# Nanobody mutations against a prealbumin-like domain from Oenococcus oeni

A loop leucine, contacted by four residues of the starting nanobody, marks the site on the target, a prealbumin-like fold domain-containing protein from Oenococcus oeni. All structures and outcomes here are computational predictions, and none has been tested experimentally.

Target sequence: MTVAADDQENAVVLTKTDSDSSTNKVLQGAVFDLYKSDGTKVASDLTTDANGQIEYQNQNLTAGDYYFVEIKAPEGYQLSTKHFDFTVSMNSESSVKVAVSDQE

Starting nanobody (VHH): EVQLVESGGGLVQPGGSLRLSCAASGRTSSIYIMGWFRQAPGQEREFVALINVDGGYTDYSDSAKGRFTISRDNAKNTVYLQMNSLKPEDTGVYFCAAFSVLPSELEYWGQGTQVTVSS

Structure prediction before any mutation:
Amino acid sequence: MTVAADDQENAVVLTKTDSDSSTNKVLQGAVFDLYKSDGTKVASDLTTDANGQIEYQNQNLTAGDYYFVEIKAPEGYQLSTKHFDFTVSMNSESSVKVAVSDQE
Amino acid sequence: EVQLVESGGGLVQPGGSLRLSCAASGRTSSIYIMGWFRQAPGQEREFVALINVDGGYTDYSDSAKGRFTISRDNAKNTVYLQMNSLKPEDTGVYFCAAFSVLPSELEYWGQGTQVTVSS
């Protein structure tokens, strides 16, 4: 019996890379806040790990539209001022994937 | 709902200095980043410097590093750009920008202030 599929409900994985796609470089140390589409903050100070990833799972990540805001770029990279949108579906059985990048 | 007013631009000789100011007014509570961008004629607007509202995070373009310093006076709701060692390639219109966490109004821009570096 596996529990892994249920543990991925209400979950999102952000992956942060160098914008030069030829490098395949992941970026540790980028900090993001997470918002619902109405501007309500869901989580703060989410930091990319050594694999360049933020793994966020919480019951408050209900079905709806969300966005990440980068509040601190990794050293040597330009902060992005974009909102990085994603959607959590009502029938989602796995983590939502969000790809973001910064220019060095 | 947010208004940005730049000042401090002008004509300066190469090697000179200028200090730009950007005063923010209105509903500023959603603003998390302010900064400076510049645009030369016929070019795209380019990033110069950013500062977060806490003043603890700054970021600079490669061309600005070591010569320009961004700072913030929260009491006056004002951001500054100290530009030293100015070069002719720094010539352009400098825009103050403010970025919002709210999806309804993502960004605000000032009208710009001209900086001309010429011998």

Numbering is sequential along each chain. Binder I33, L50, Y57 and D59 meet that leucine, target L79, while binder Y32 lies against target V69 and I71. CDR3 reaches target Y35, Y67, T81 and H83. Each step mutates the baseline, the best design so far, and is compared with it.

## Step 1: V101->S

V101->S in CDR3 is inferior by the score. The valine packs against target Y35 and makes a backbone hydrogen bond to target Y67, but the serine variant cannot be placed with confidence. Serine keeps the same backbone groups, so the loss of nonpolar surface is the likelier cause.

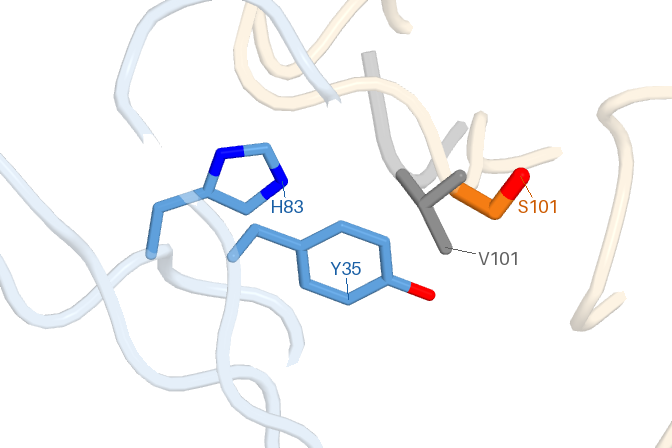
V101->S on the earlier pose near target Y35 and H83, with the old side chain gray, the new one orange and target residues blue. Dashes in these pictures mark polar contacts in a single prediction; the discussion ignores those that don't recur across predictions.

## Step 2: Y32->E and L106->F

Together, Y32->E in CDR1 and L106->F in CDR3 score as inferior. Y32 covers target V69 and I71, and L106 touches target H83; no reliable pose emerges without them. A carboxylate plausibly suits the two aliphatic side chains poorly, although either mutation could be responsible.

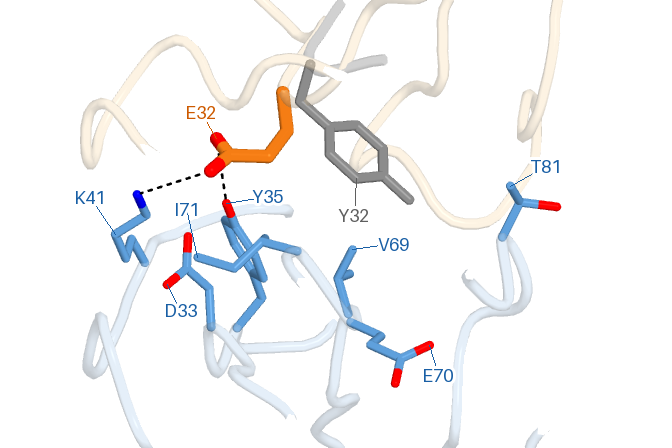
Y32->E with target D33, Y35, K41, V69, E70, I71 and T81.

## Step 3: G55->R

G55->R in CDR2 is far superior by the score and becomes the baseline. Glycine has no steady contact, whereas arginine forms salt bridges with target D33 and D45 and packs on target I71. Pairing with two carboxylates apparently outweighs the like charge of nearby target K41. Binder N52 and Y57 also gain contact with I71, and binder D59 packs on target L79, while Y57 gives up target L79 and its bond to the target A73 backbone.

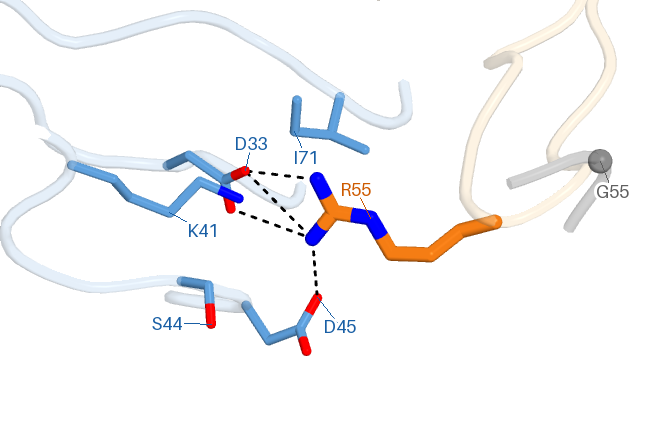
G55->R with target D33, K41, S44, D45 and I71.

## Step 4: Y32->F, R55->G and L106->S

The combination of Y32->F, R55->G and L106->S is far inferior, and its pose is uncertain. Phenylalanine keeps a ring for target V69 and I71, and serine shortens the side chain that meets target H83 in the starting design. Glycine removes both salt bridges, which given step 3 probably explains part of the decline.

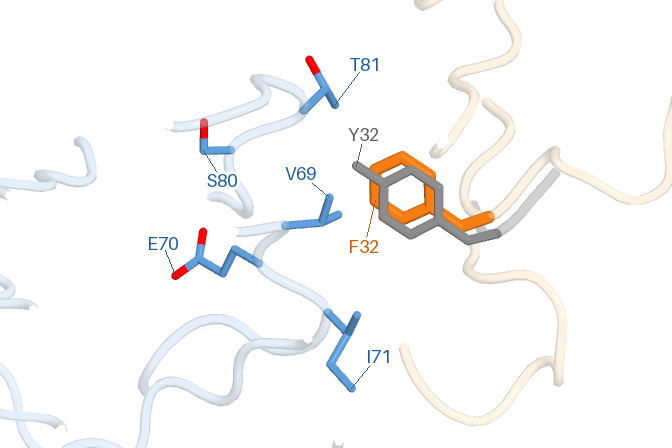
Y32->F with target V69, E70, I71, S80 and T81.

## Step 5: S29->F, L50->S and S104->P

With S29->F in CDR1, L50->S in CDR2 and S104->P in CDR3, the design is superior by the score, and all three are kept. Positions 29 and 104 hold no steady contact before or after, and S50 only grazes target L79, where leucine packs.

The neighbors rearrange. Binder Y57 gains target V31 and a hydrogen bond to target D45, and binder R55 shifts its packing from target I71 to D45. Binder F47 leaves target Q78, and binder D59 loses its bond to the target L79 backbone. The smaller residue at 50 may let CDR2 settle differently, but no mutation is tested alone.

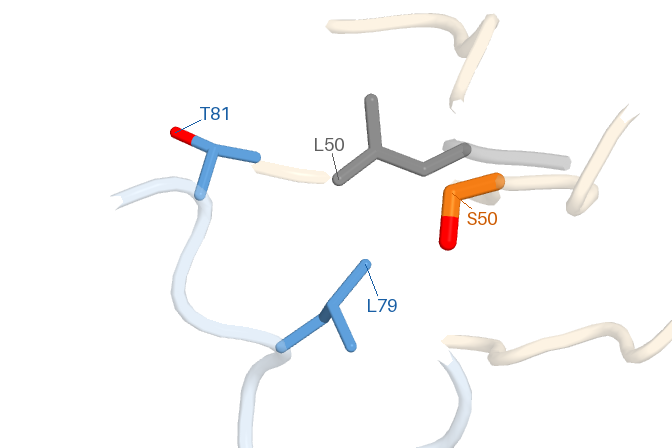
L50->S with target L79 and T81.

## Step 6: L106->N

The score rates L106->N as inferior. By now this CDR3 leucine has no steady contact with the target, nor does asparagine, so the contacts leave the result unexplained.

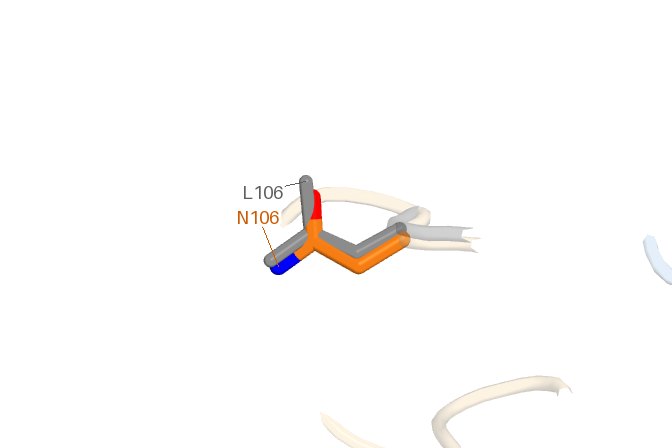
L106->N, with no target residue near enough to draw.

## Step 7: Y57->F

Y57->F in CDR2 gives an inferior design. Tyrosine packs against target V31, D45, I71 and K72 and hydrogen-bonds to D45; phenylalanine retains only I71 and K72. Binder N52 and R55 also lose packing on I71 and D45, respectively. Since only a hydroxyl is removed, that group appears to hold this part of the loop against the aspartate.

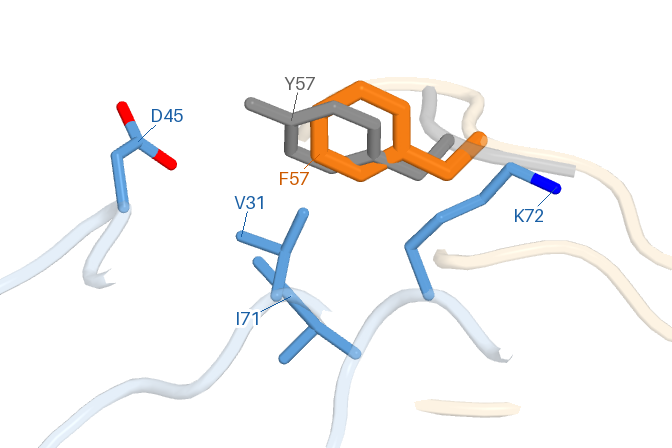
Y57->F with target V31, D45, I71 and K72.

## Step 8: T58->Y and V101->F

Pairing T58->Y in CDR2 with V101->F in CDR3 is far inferior by the score. T58 bonds through its backbone to target K72, and V101 sits against target Y35 and V69 with a backbone bond to target Y67. The variant has no dependable pose. Either new ring may be too bulky where the backbone approaches the target so closely.

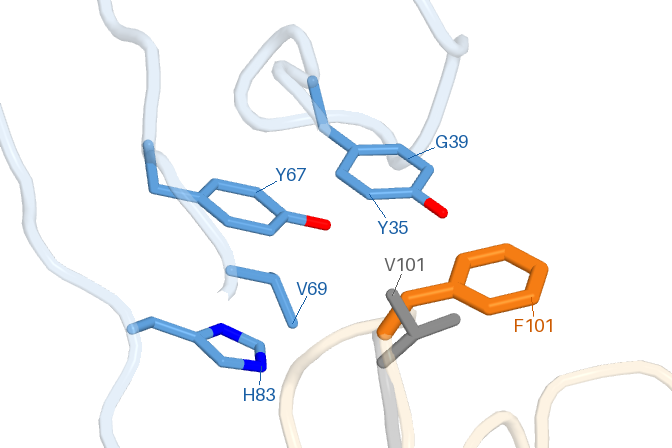
V101->F with target Y35, G39, Y67, V69 and H83.

## Step 9: L102->V

L102->V in CDR3 comes out inferior. Both residues touch target G39, but binder P103 loses target Y67, and binder E105 loses its packing on target K82 and its bond to the target H83 backbone. A new salt bridge between binder D54 and target K41 does not compensate. The shorter, β-branched side chain may shift the rest of CDR3.

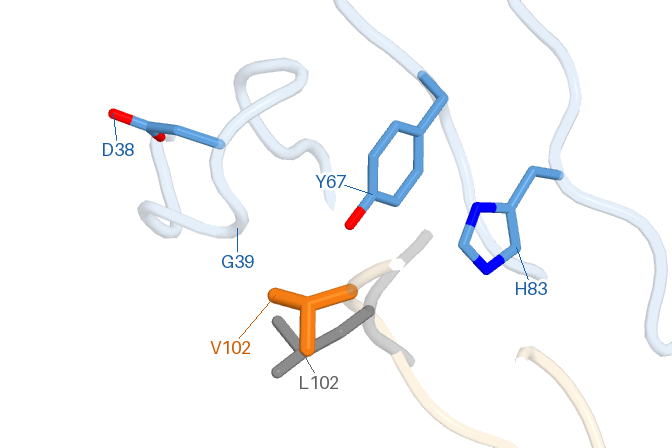
L102->V with target D38, G39, Y67 and H83.

## Step 10: Y57->F, D59->E and S100->I

Y57->F, D59->E and S100->I together are far inferior by the score. F57 again loses target V31 and D45. Binder D59 packs on target K72 and A73, forming a salt bridge with the lysine and a hydrogen bond to the alanine backbone; glutamate moves to target L79 instead. Binder T58 loses its bond to K72, while I100 preserves the backbone bond to target H83. Charge alone thus seems insufficient to keep position 59 paired with K72.

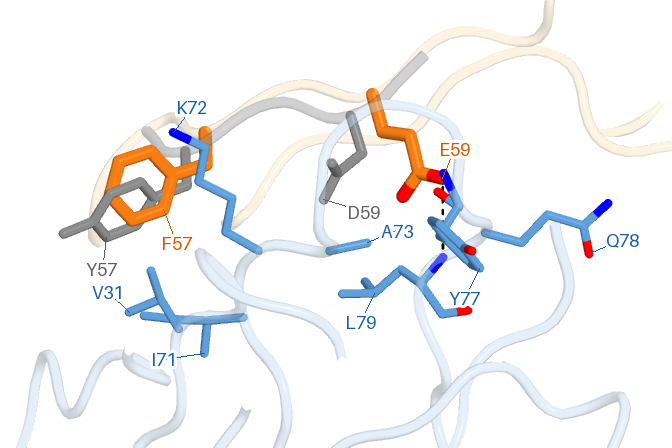
D59->E and Y57->F with target V31, I71, K72, A73, Y77, Q78 and L79.

## Step 11: Y57->T, L102->G and E105->L

A far inferior design results from Y57->T, L102->G and E105->L, and its placement is unresolved. The mutations remove the ring between target V31, D45, I71 and K72, the side chain on target G39, and the carboxylate beside target K82 and H83. Disturbing CDR2 and CDR3 at once may leave too little to orient the binder.

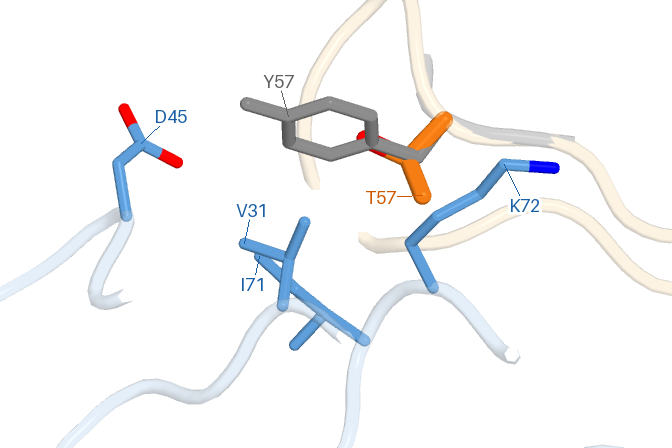
Y57->T on the earlier pose, with target V31, D45, I71 and K72.

## Step 12: S50->R and Y57->I

By the score, S50->R with Y57->I is far inferior. Arginine restores packing on target L79, but isoleucine only brushes target D45 and I71, replacing the broad contact and hydrogen bond of tyrosine. CDR1 also suffers: Y32 loses target V69 and I71, and I33 loses L79. Binder D54 gains a salt bridge to target K41. The missing tyrosine is a likely contributor, though arginine may also displace its neighbors.

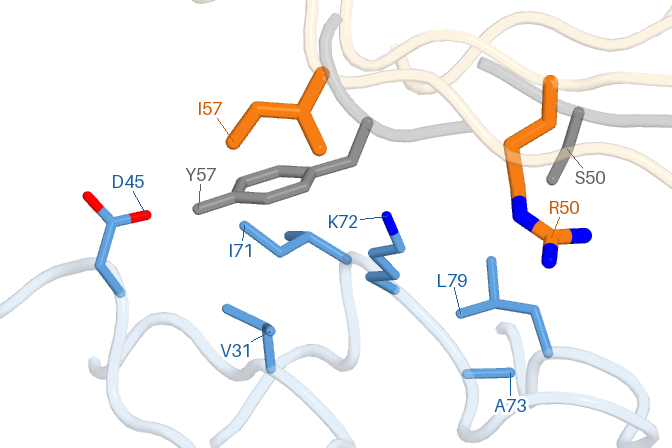
Y57->I and S50->R with target V31, D45, I71, K72, A73 and L79.

## Step 13: R55->F, F99->W and L102->I

The variant carrying R55->F, F99->W and L102->I is far inferior and lacks a trustworthy pose. Phenylalanine cannot replace the salt bridges to target D33 and D45, a probable cost given step 3. The larger ring at 99, which faces target T81, and the altered branching at 102, beside target G39, may add to it.

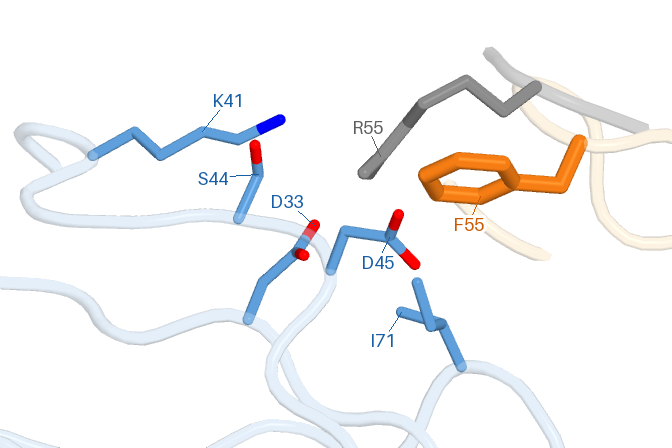
R55->F with target D33, K41, S44, D45 and I71.

## Step 14: D59->F, L102->M and E105->N

D59->F, L102->M and E105->N score as far inferior. F59 packs on target K72, A73 and L79 but forms neither polar bond of the aspartate. M102 keeps target G39, whereas N105 lets go of target K82 and H83. Binder L106 picks up H83, and binder Y57 loses target V31. The added nonpolar contacts seem a poor exchange for the two carboxylates.

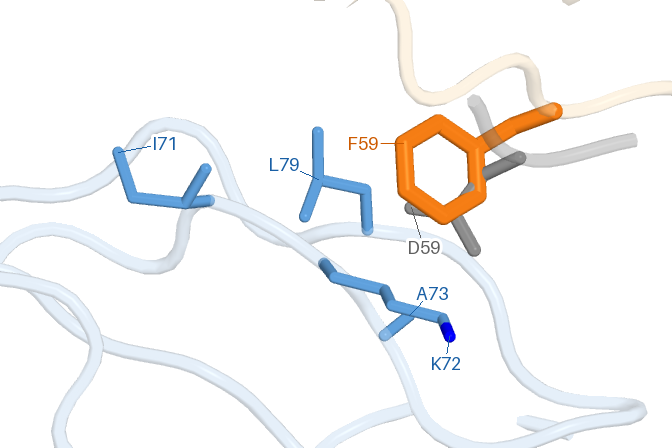
D59->F with target I71, K72, A73 and L79.

## Step 15: S30->N and V53->T

S30->N in CDR1 with V53->T in CDR2 is superior by the score, and both enter the baseline. Neither position contacts the target steadily, before or after. Binder F47 regains target Q78, and binder D54 forms a salt bridge with target K41 while approaching the like charge of target D33. Binder N52 leaves target I71. The benefit is presumably indirect, and the D54 bridge is no sure explanation, since it also appears in the inferior variants of steps 9 and 12.

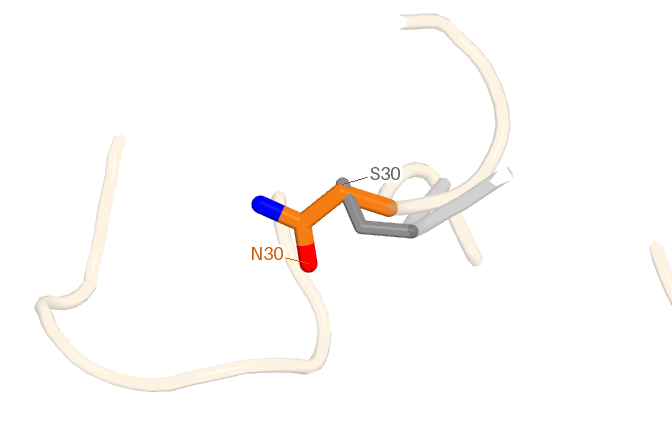
S30->N, with no target residue within drawing range.

## Step 16: V101->Q

V101->Q proves inferior. Glutamine keeps the backbone bond to target Y67 but loses valine's packing on target Y35 and backbone bond to target H83. Binder L102 takes over Y35, binder P103 gains target D38 and G39, and binder Y32 loses target V69 and I71. As with serine, a polar side chain appears ill suited here.

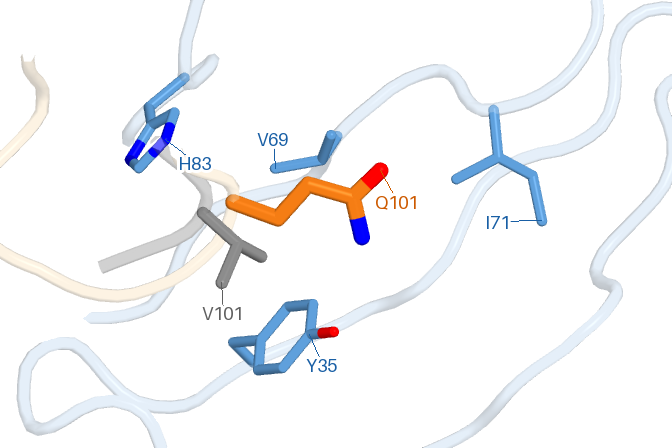
V101->Q with target Y35, V69, I71 and H83.

## Step 17: Y32->K, L102->F and E105->L

The score places Y32->K, L102->F and E105->L as far inferior, with no well-defined pose. Lysine replaces the ring on target V69 and I71 with a charged chain, phenylalanine adds bulk at target G39, and leucine lacks the carboxylate that bonds to the target H83 backbone. Their separate costs are unknown.

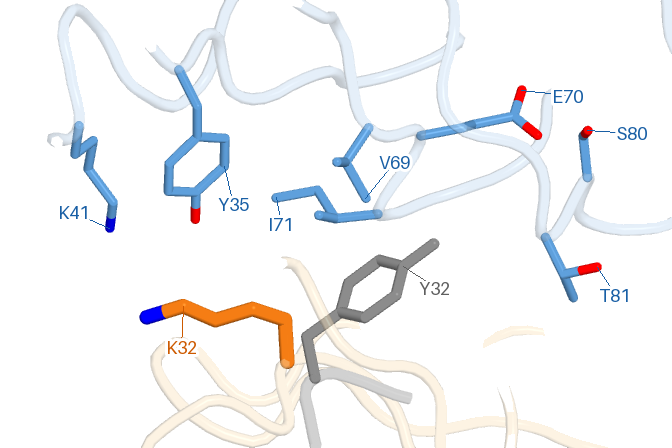
Y32->K with target Y35, K41, V69, E70, I71, S80 and T81.

## Step 18: D59->I, S100->Q and L102->Q

Combining D59->I, S100->Q and L102->Q is far inferior by the score. Q100 keeps the backbone bond to target H83, and Q102 adds a hydrogen bond to the target G39 backbone. I59, however, packs on target A73 and L79 without aspartate's salt bridge to target K72 or bond to A73. Binder T58 and F47 lose target K72 and Q78, respectively. The missing aspartate is the most plausible cause, though it is not isolated.

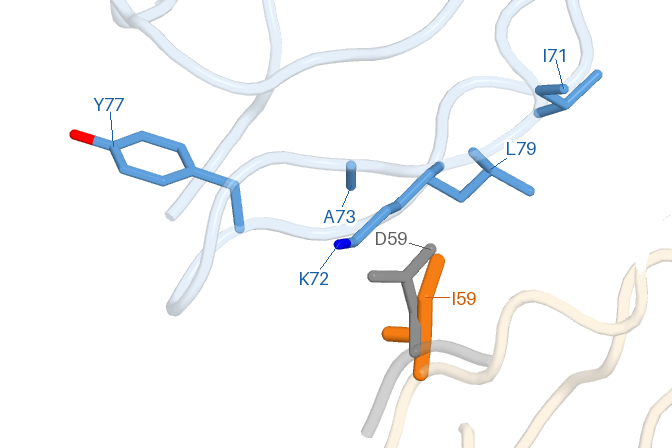
D59->I with target I71, K72, A73, Y77 and L79.

## The resulting design

The best design is that of step 15, carrying S29->F, S30->N, L50->S, V53->T, G55->R and S104->P. It is far superior to the start by the score, and its predicted interface is confident, including a framework salt bridge from binder K65 to target E75.

Final nanobody: EVQLVESGGGLVQPGGSLRLSCAASGRTFNIYIMGWFRQAPGQEREFVASINTDRGYTDYSDSAKGRFTISRDNAKNTVYLQMNSLKPEDTGVYFCAAFSVLPPELEYWGQGTQVTVSS

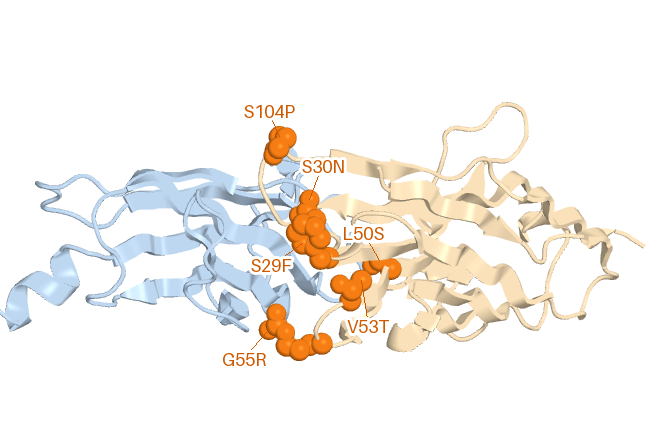
The final complex, with the target pale blue, the binder pale orange and mutated side chains as orange spheres.

## What the target asks of a binder

In CDR2, the predictions favor arginine at 55 for target D33 and D45, and tyrosine at 57, with its ring on target V31, I71 and K72 and its hydroxyl at D45. Single mutations support both. Aspartate at 59 appears to suit target K72 and A73, although its replacements are tested only in combination.

In CDR3, they favor a compact nonpolar valine at 101 against target Y35, leucine at 102 beside target G39, and backbone bonds to target Y67 and H83. With less direct evidence, they support E105 at target K82 and H83, and Y32 of CDR1 over target V69 and I71.

The predictions disfavor polar residues at 101, removal of the hydroxyl at 57, and trading the salt bridges at 55 or 59 for nonpolar bulk. Extra packing on target L79 rescues none of the variants that gain it at the expense of D59 or Y57.